# Nanobody design against acyl-coenzyme A thioesterase THEM4

Target, THEM4 from Bacillales: MDKLRKMLEGEENTFWEYLGCELITADANEAHIALEAKQHHTNVMGIVHGGVLTTLMDQAMGMVSMASRNMDSCVTTNLNVHFLSAMRQGRLEVKARIVHQAGRTITTQAEVRDSEGTLGCTATATFRVLRQQASDSGKA

Starting nanobody, numbered sequentially rather than by an antibody scheme: QVQLQESGGGLVQAGGSLRLSCAASGNTRSIFLIGWYRQAPGKEREFVAGILGGLPVYADSVKGRFTISRDNAKNTVYLQMNSLKPEDTAVYYCAAKLDYGAPPYWGQGTQVTVSS

Predicted starting complex, target first:
């Protein structure tokens, strides 16, 4: 299992680390992450793949959701993305913020811009906060 | 799997300092968040400080007094707690998450008691 997993996934990296993401800031209101987009993030046309942009926004919105809720775990329950401009290799910056929250539901918004400030895509998402349990020593 | 071992708790007078350690073992390259929560008697567990994606983050109640750091060679996270107050009294738990949606791995906890 470990050998096959490493071969298929290219080491024991998280998806965050595999993509090459950098966390700039995160607090209870806003999260800001960056990616230096390289050739392997692009499609055959040299344009950053929509899946990469979607993942960046989901990550940023997930981080701000977690930070707004005592660093409790959150899961994405809905994600809508609008791709507005083609984005190419280079620095991409993602900003996410809390739009609304009530109970265990958090609504967020995010944008991706390039180094020149061009808006490449936007998203909204909802997250559900997961309750955490006190440890029973070593239980996962 | 990730295993966490805390140490460094104890009894200290108000205004004093303590340093907590959390040694992580197992599949530690995948840790997205590692840090500390605390739970005082009759209270809910609350986040204290952590390293999120490589960035130190702090709860407002401890900013300027607590400092988190990581020794990657030892896979150990430290919480330096200065200017301790009686309201800092709690069981402090080390926790690690592999992703923002993943359930945490928890340590056993270590008691910190700050007397006035």

All structures and outcomes here are model predictions, untested by experiment.

## The central contacts of CDR1 and CDR3

The first variant combines F32W in the binder's CDR1 with K97M in CDR3, and it scores below the starting design. W32 keeps the phenylalanine's packing against target W16 and M63 and also reaches M66. Methionine at 97 touches M66 too, but cannot replace the lysine's hydrogen bonds to target S73 and the M71 backbone. Losing these bonds may outweigh the added packing, although the two mutations cannot be judged separately.

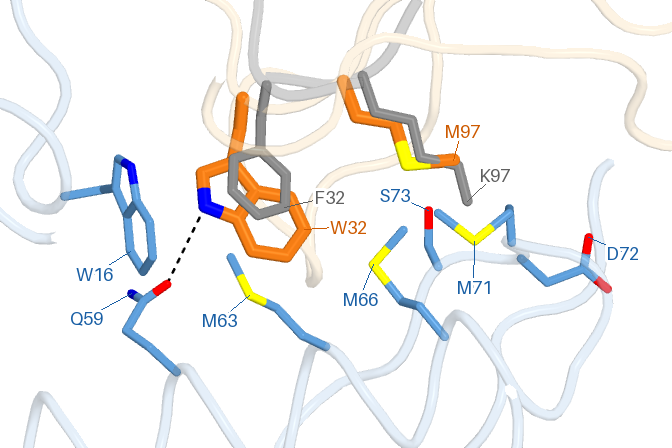
F32W and K97M near target W16, M63, M66, M71 and S73, with old side chains in gray, new ones in orange and target residues in blue. Here and below, any dashes link polar atoms that lie close in one sampled model; the description keeps to bonds found in a majority of the models.

Pairing R29N in CDR1 with Y100E in CDR3 leaves the prediction about level with the start. N29 gains a hydrogen bond to target E12, which the arginine only grazed. E100 gives up the tyrosine's packing on target Q59 and M66, and puts a negative charge beside D58, formerly a hydrogen-bond partner. A gain may be offsetting a loss, and neither mutation is kept.

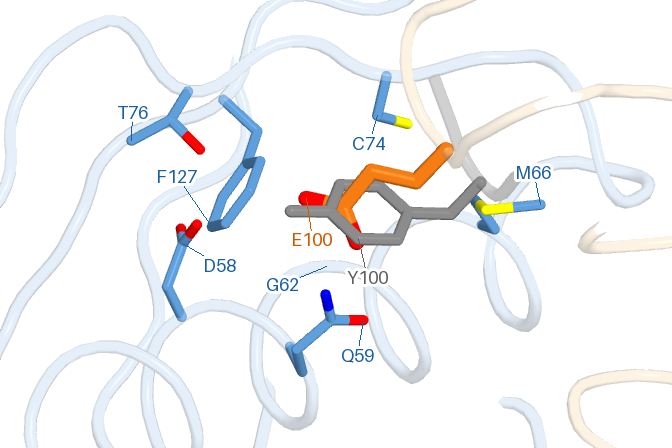
Y100E among target D58, Q59, G62, M66 and C74.

Y100F alone is predicted to bind more tightly, and it becomes the best design so far. Removing the hydroxyl costs the hydrogen bond to target D58. The ring still lies against target Q59, G62 and M66 and now meets F127, while the backbone stays bonded to C74. A partly buried hydroxyl must repay the cost of leaving water, and this one perhaps does not.

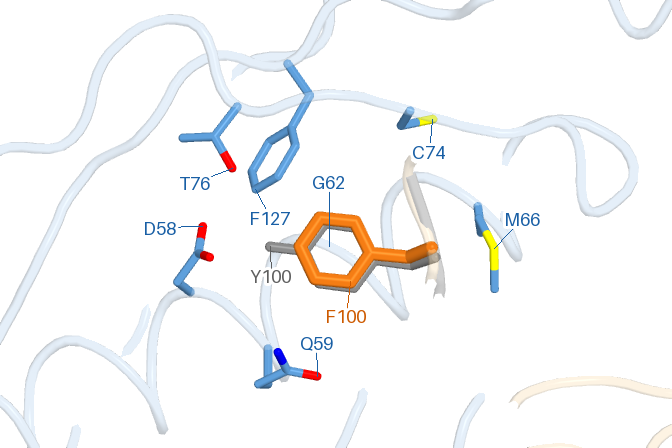
Y100F with target D58, Q59, G62, M66 and F127.

L98N, in CDR3, scores about the same as the best design so far and is dropped. Leucine and asparagine both merely brush target T14, so in this arrangement polarity at 98 seems to matter little.

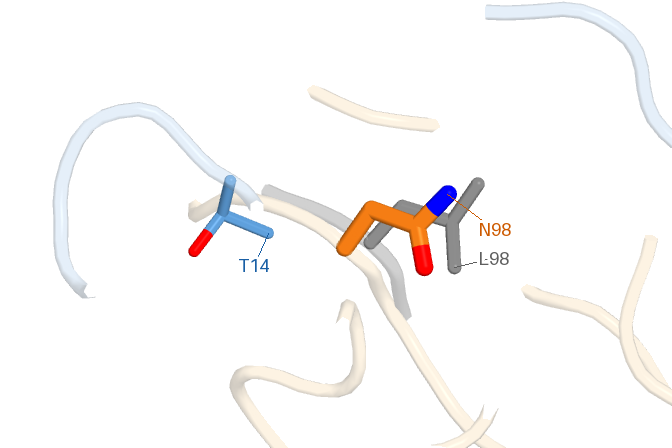
L98N beside target T14.

With F32Y in CDR1 and G101P in CDR3, the nanobody is far less likely to bind, by the model. No reliable placement emerges, so the new contacts cannot be read. Previously, F32 rested on target W16 and M63, and G101 made a backbone hydrogen bond with C74. Proline restricts the backbone and lacks an amide hydrogen, while tyrosine brings a hydroxyl to a nonpolar patch. Either could be responsible.

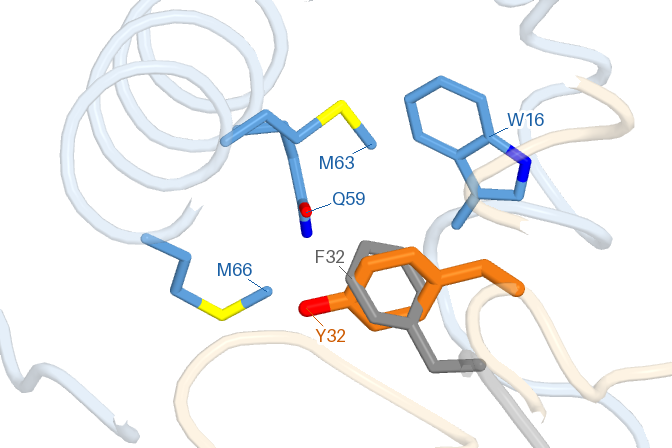
F32Y with target W16, Q59, M63 and M66.

F100W is predicted to destabilize the complex. The larger ring keeps the phenylalanine's packing partners and adds target D58, but the backbone hydrogen bond to C74 disappears. Making room for the indole probably moves the main chain, so F100 stays.

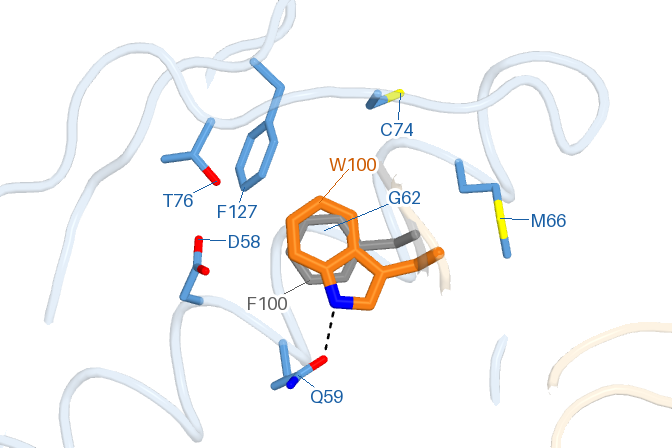
F100W among target D58, Q59, G62, M66, C74 and F127.

The CDR1 mutation N27E makes no appreciable difference to the prediction and is not adopted. Neither side chain holds a lasting contact with the target, leaving the new charge without an evident partner.

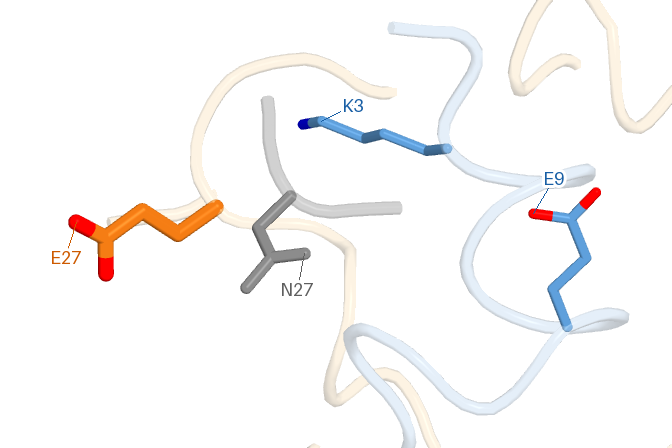
N27E with target K3 and E9.

## CDR2 and the target strand around L23

The L55F variant scores below the best design so far. The binder's leucine lies across target L23 and T25, whereas phenylalanine touches only L23. A flat, rigid ring appears to fit this strand less well than a branched aliphatic side chain.

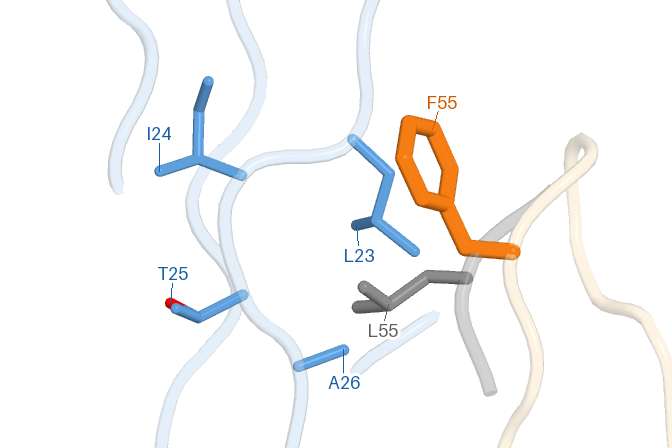
L55F beside the target strand from L23 to A26.

L52V is predicted to bind more weakly. Leucine bridges target L23 and M66, and the shorter valine loses both, touching M63 instead. The leucine's reach seems to matter, and it is retained along with L55.

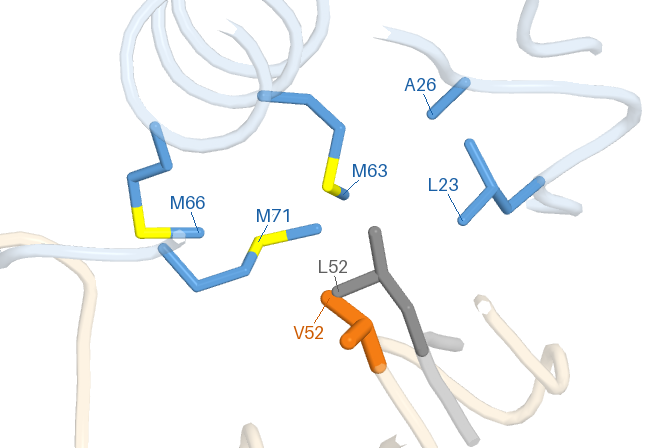
L52V with target L23, M63, M66 and M71.

## The flanks of CDR1 and CDR3

Combining F32L in CDR1 with P104R in CDR3 makes the nanobody less likely to bind, by the model. L32 keeps target W16 but loses M63, and R104 finds no stable partner where proline lay against Q132. The binder also shifts. Despite some new packing, the hydrogen bonds from its Y37, F47 and K97 to target M71, N70 and S73, respectively, are lost. The shift cannot be assigned to one mutation, and both are discarded.

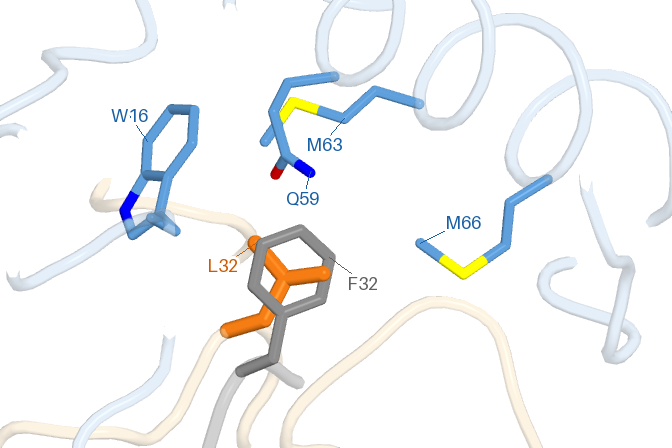
F32L with target W16, Q59, M63 and M66.

S30T, in CDR1, scores on a par with the best design so far. Serine hardly reaches target T14, while threonine, with its extra methyl group, settles against N13. This contact brings no evident benefit, and S30 remains.

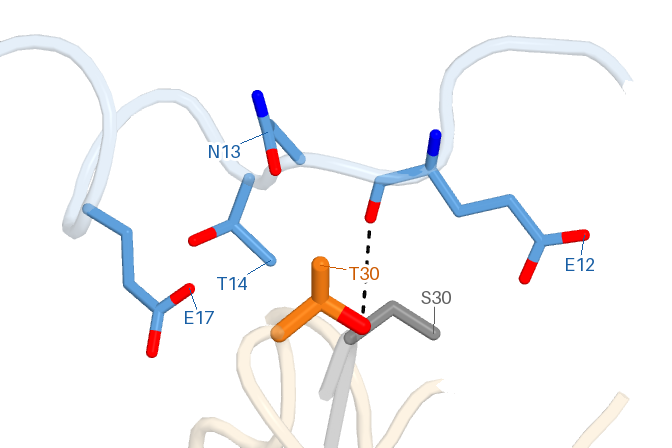
S30T near target E12, N13, T14 and E17.

The K97Y variant is predicted to bind more weakly. Tyrosine preserves the hydrogen bond to the target M71 backbone and packs against M66 and S73. However, the hydrogen bond to S73 is gone, and binder L52 loses its contact with M66. The earlier variant containing K97M shares both losses, suggesting that lysine serves S73 while leaving room for its neighbor.

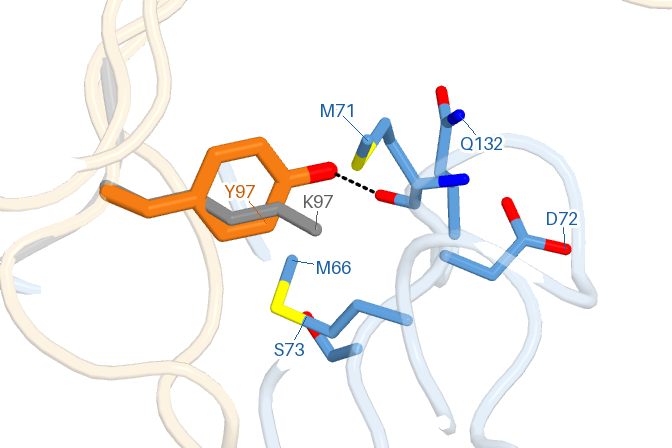
K97Y with target M66, M71, D72 and S73.

I31L, in CDR1, is predicted to stabilize the complex and is carried forward. Isoleucine has no persistent contact, but leucine, which branches farther from the backbone, packs against L8 in the target's N-terminal helix. Other binder residues engage the same helix: Q3 meets target L4, and N27 and S30 hydrogen-bond to the backbones of L8 and M7, respectively. Although K97 loses its bond to target M71, the wider interface plausibly more than compensates.

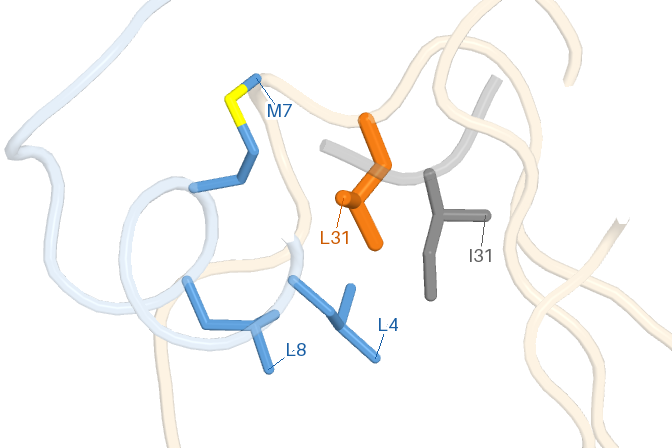
I31L beside target L4, M7 and L8.

L98Y scores below this new best design. Binder L98 now packs against target M7, whereas tyrosine only skims T14. The helix contacts of binder Q3, N27 and S30 vanish, and S30 turns to target N13 and T14. Position 98 tolerated asparagine before the helix was engaged, but its leucine now appears to support that arrangement and is kept.

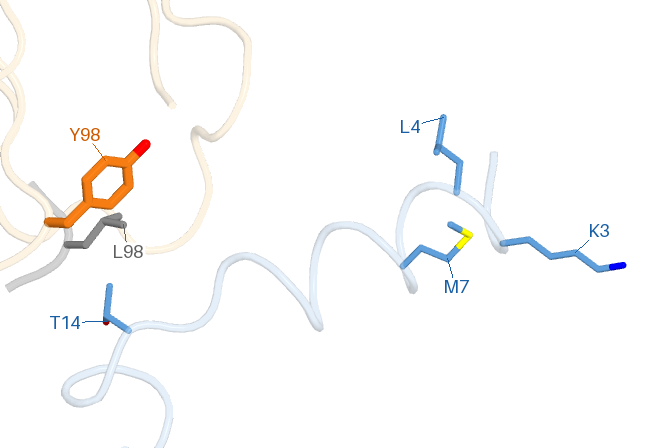
L98Y with target K3, L4, M7 and T14.

## The edges of the CDR loops

Together, T28I in CDR1 and G53V in CDR2 score above the best design so far, and both are kept. Position 28 stays only marginally in touch with target L8, and binder S30 loses its bond to M7. Valine at 53 packs against target W16 and L23, which glycine scarcely reaches. Covering this hydrophobic patch is a plausible source of the gain, though no variant separates the two mutations.

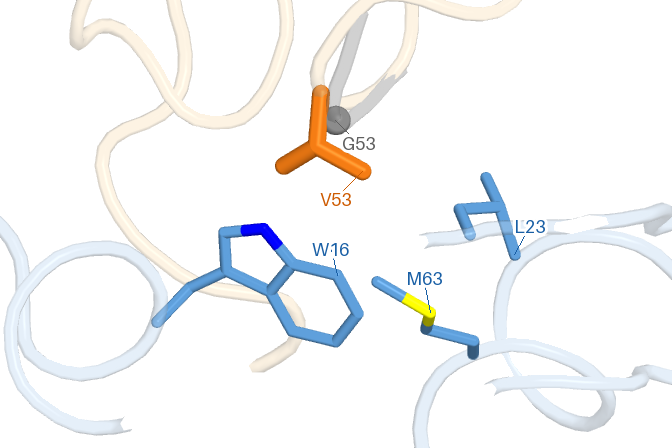
G53V with target W16, L23 and M63.

I28P leaves the prediction essentially unchanged, so I28 stays. Proline, like isoleucine, only grazes target L8. Binder S30 regains its bond to the target M7 backbone while Y37 loses packing against M71, with no clear net effect.

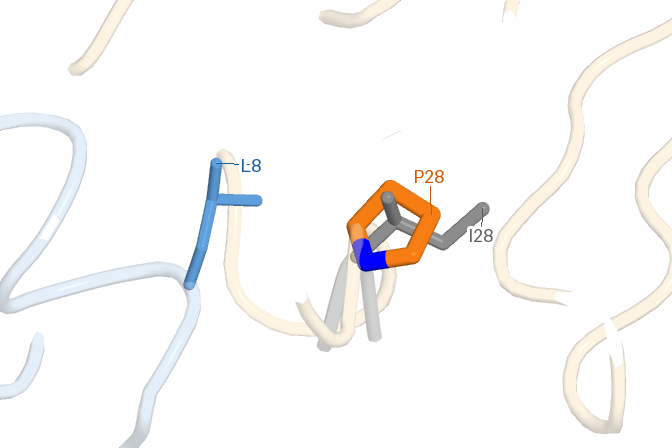
I28P beside target L8.

The CDR3 pair G101A and Y105F also scores about level with the best design so far and is not retained. G101 by now makes only glancing contacts, and alanine's methyl group reaches target V75. F105 keeps the tyrosine's contact with target L4 but loses M1, and binder Y37 again loses packing against M71. These small gains and losses may cancel.

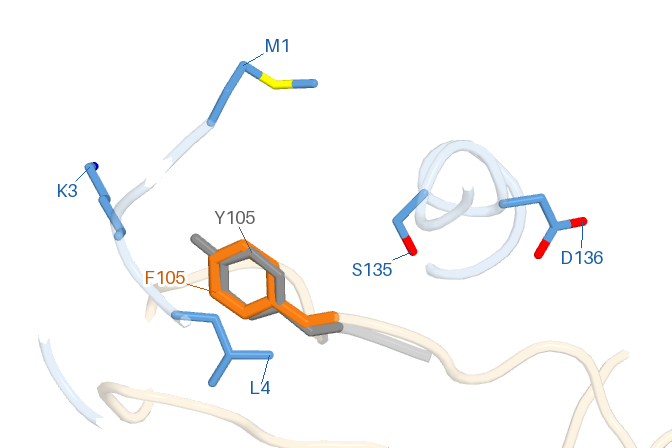
Y105F near target M1, K3 and L4.

## The complex as a whole

The best design overall carries T28I, I31L, G53V and Y100F. It scores far above the starting nanobody, and its interface is predicted with confidence.

Final sequence: QVQLQESGGGLVQAGGSLRLSCAASGNIRSLFLIGWYRQAPGKEREFVAGILVGLPVYADSVKGRFTISRDNAKNTVYLQMNSLKPEDTAVYYCAAKLDFGAPPYWGQGTQVTVSS

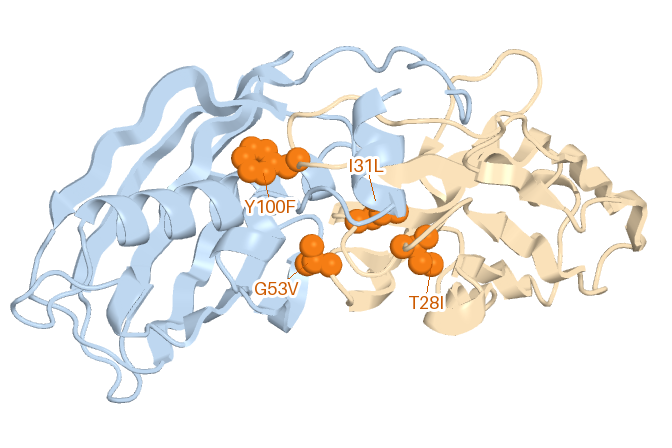
The final complex, with the target in pale blue, the binder in pale orange and side chains that differ from the start as orange spheres.

## What THEM4 asks of a binder

At the center, the predictions favor phenylalanine at binder position 100, packed against target Q59, G62, M66 and F127 with its backbone bonded to C74. It outscores both tyrosine and tryptophan. Nearby, lysine at 97 supplies a hydrogen bond to target S73, as does the backbone of binder A102. The framework residues Y37 and F47 hold the target loop at N70 and M71.

On the hydrophobic surface formed by target W16, L23, T25, M63 and M66, the predictions favor closely fitted nonpolar side chains: binder F32, L52, V53 and L55. Both leucines are supported by single mutations. The case for F32 and V53 is less direct, since those positions change only alongside others.

The target's N-terminal helix offers further nonpolar contacts. The model favors leucine at binder position 31 against target L8 and leucine at 98 against M7, with binder Y105 covering M1 and L4. The side chains tried at binder positions 27, 28 and 30 make little difference on their own.

The predictions argue against aromatic replacements at binder positions 55, 97 and 98, a shorter side chain at 52, and the combination of F32Y with G101P. Added bulk is best avoided where it displaces an existing hydrogen bond or a neighbor's packing.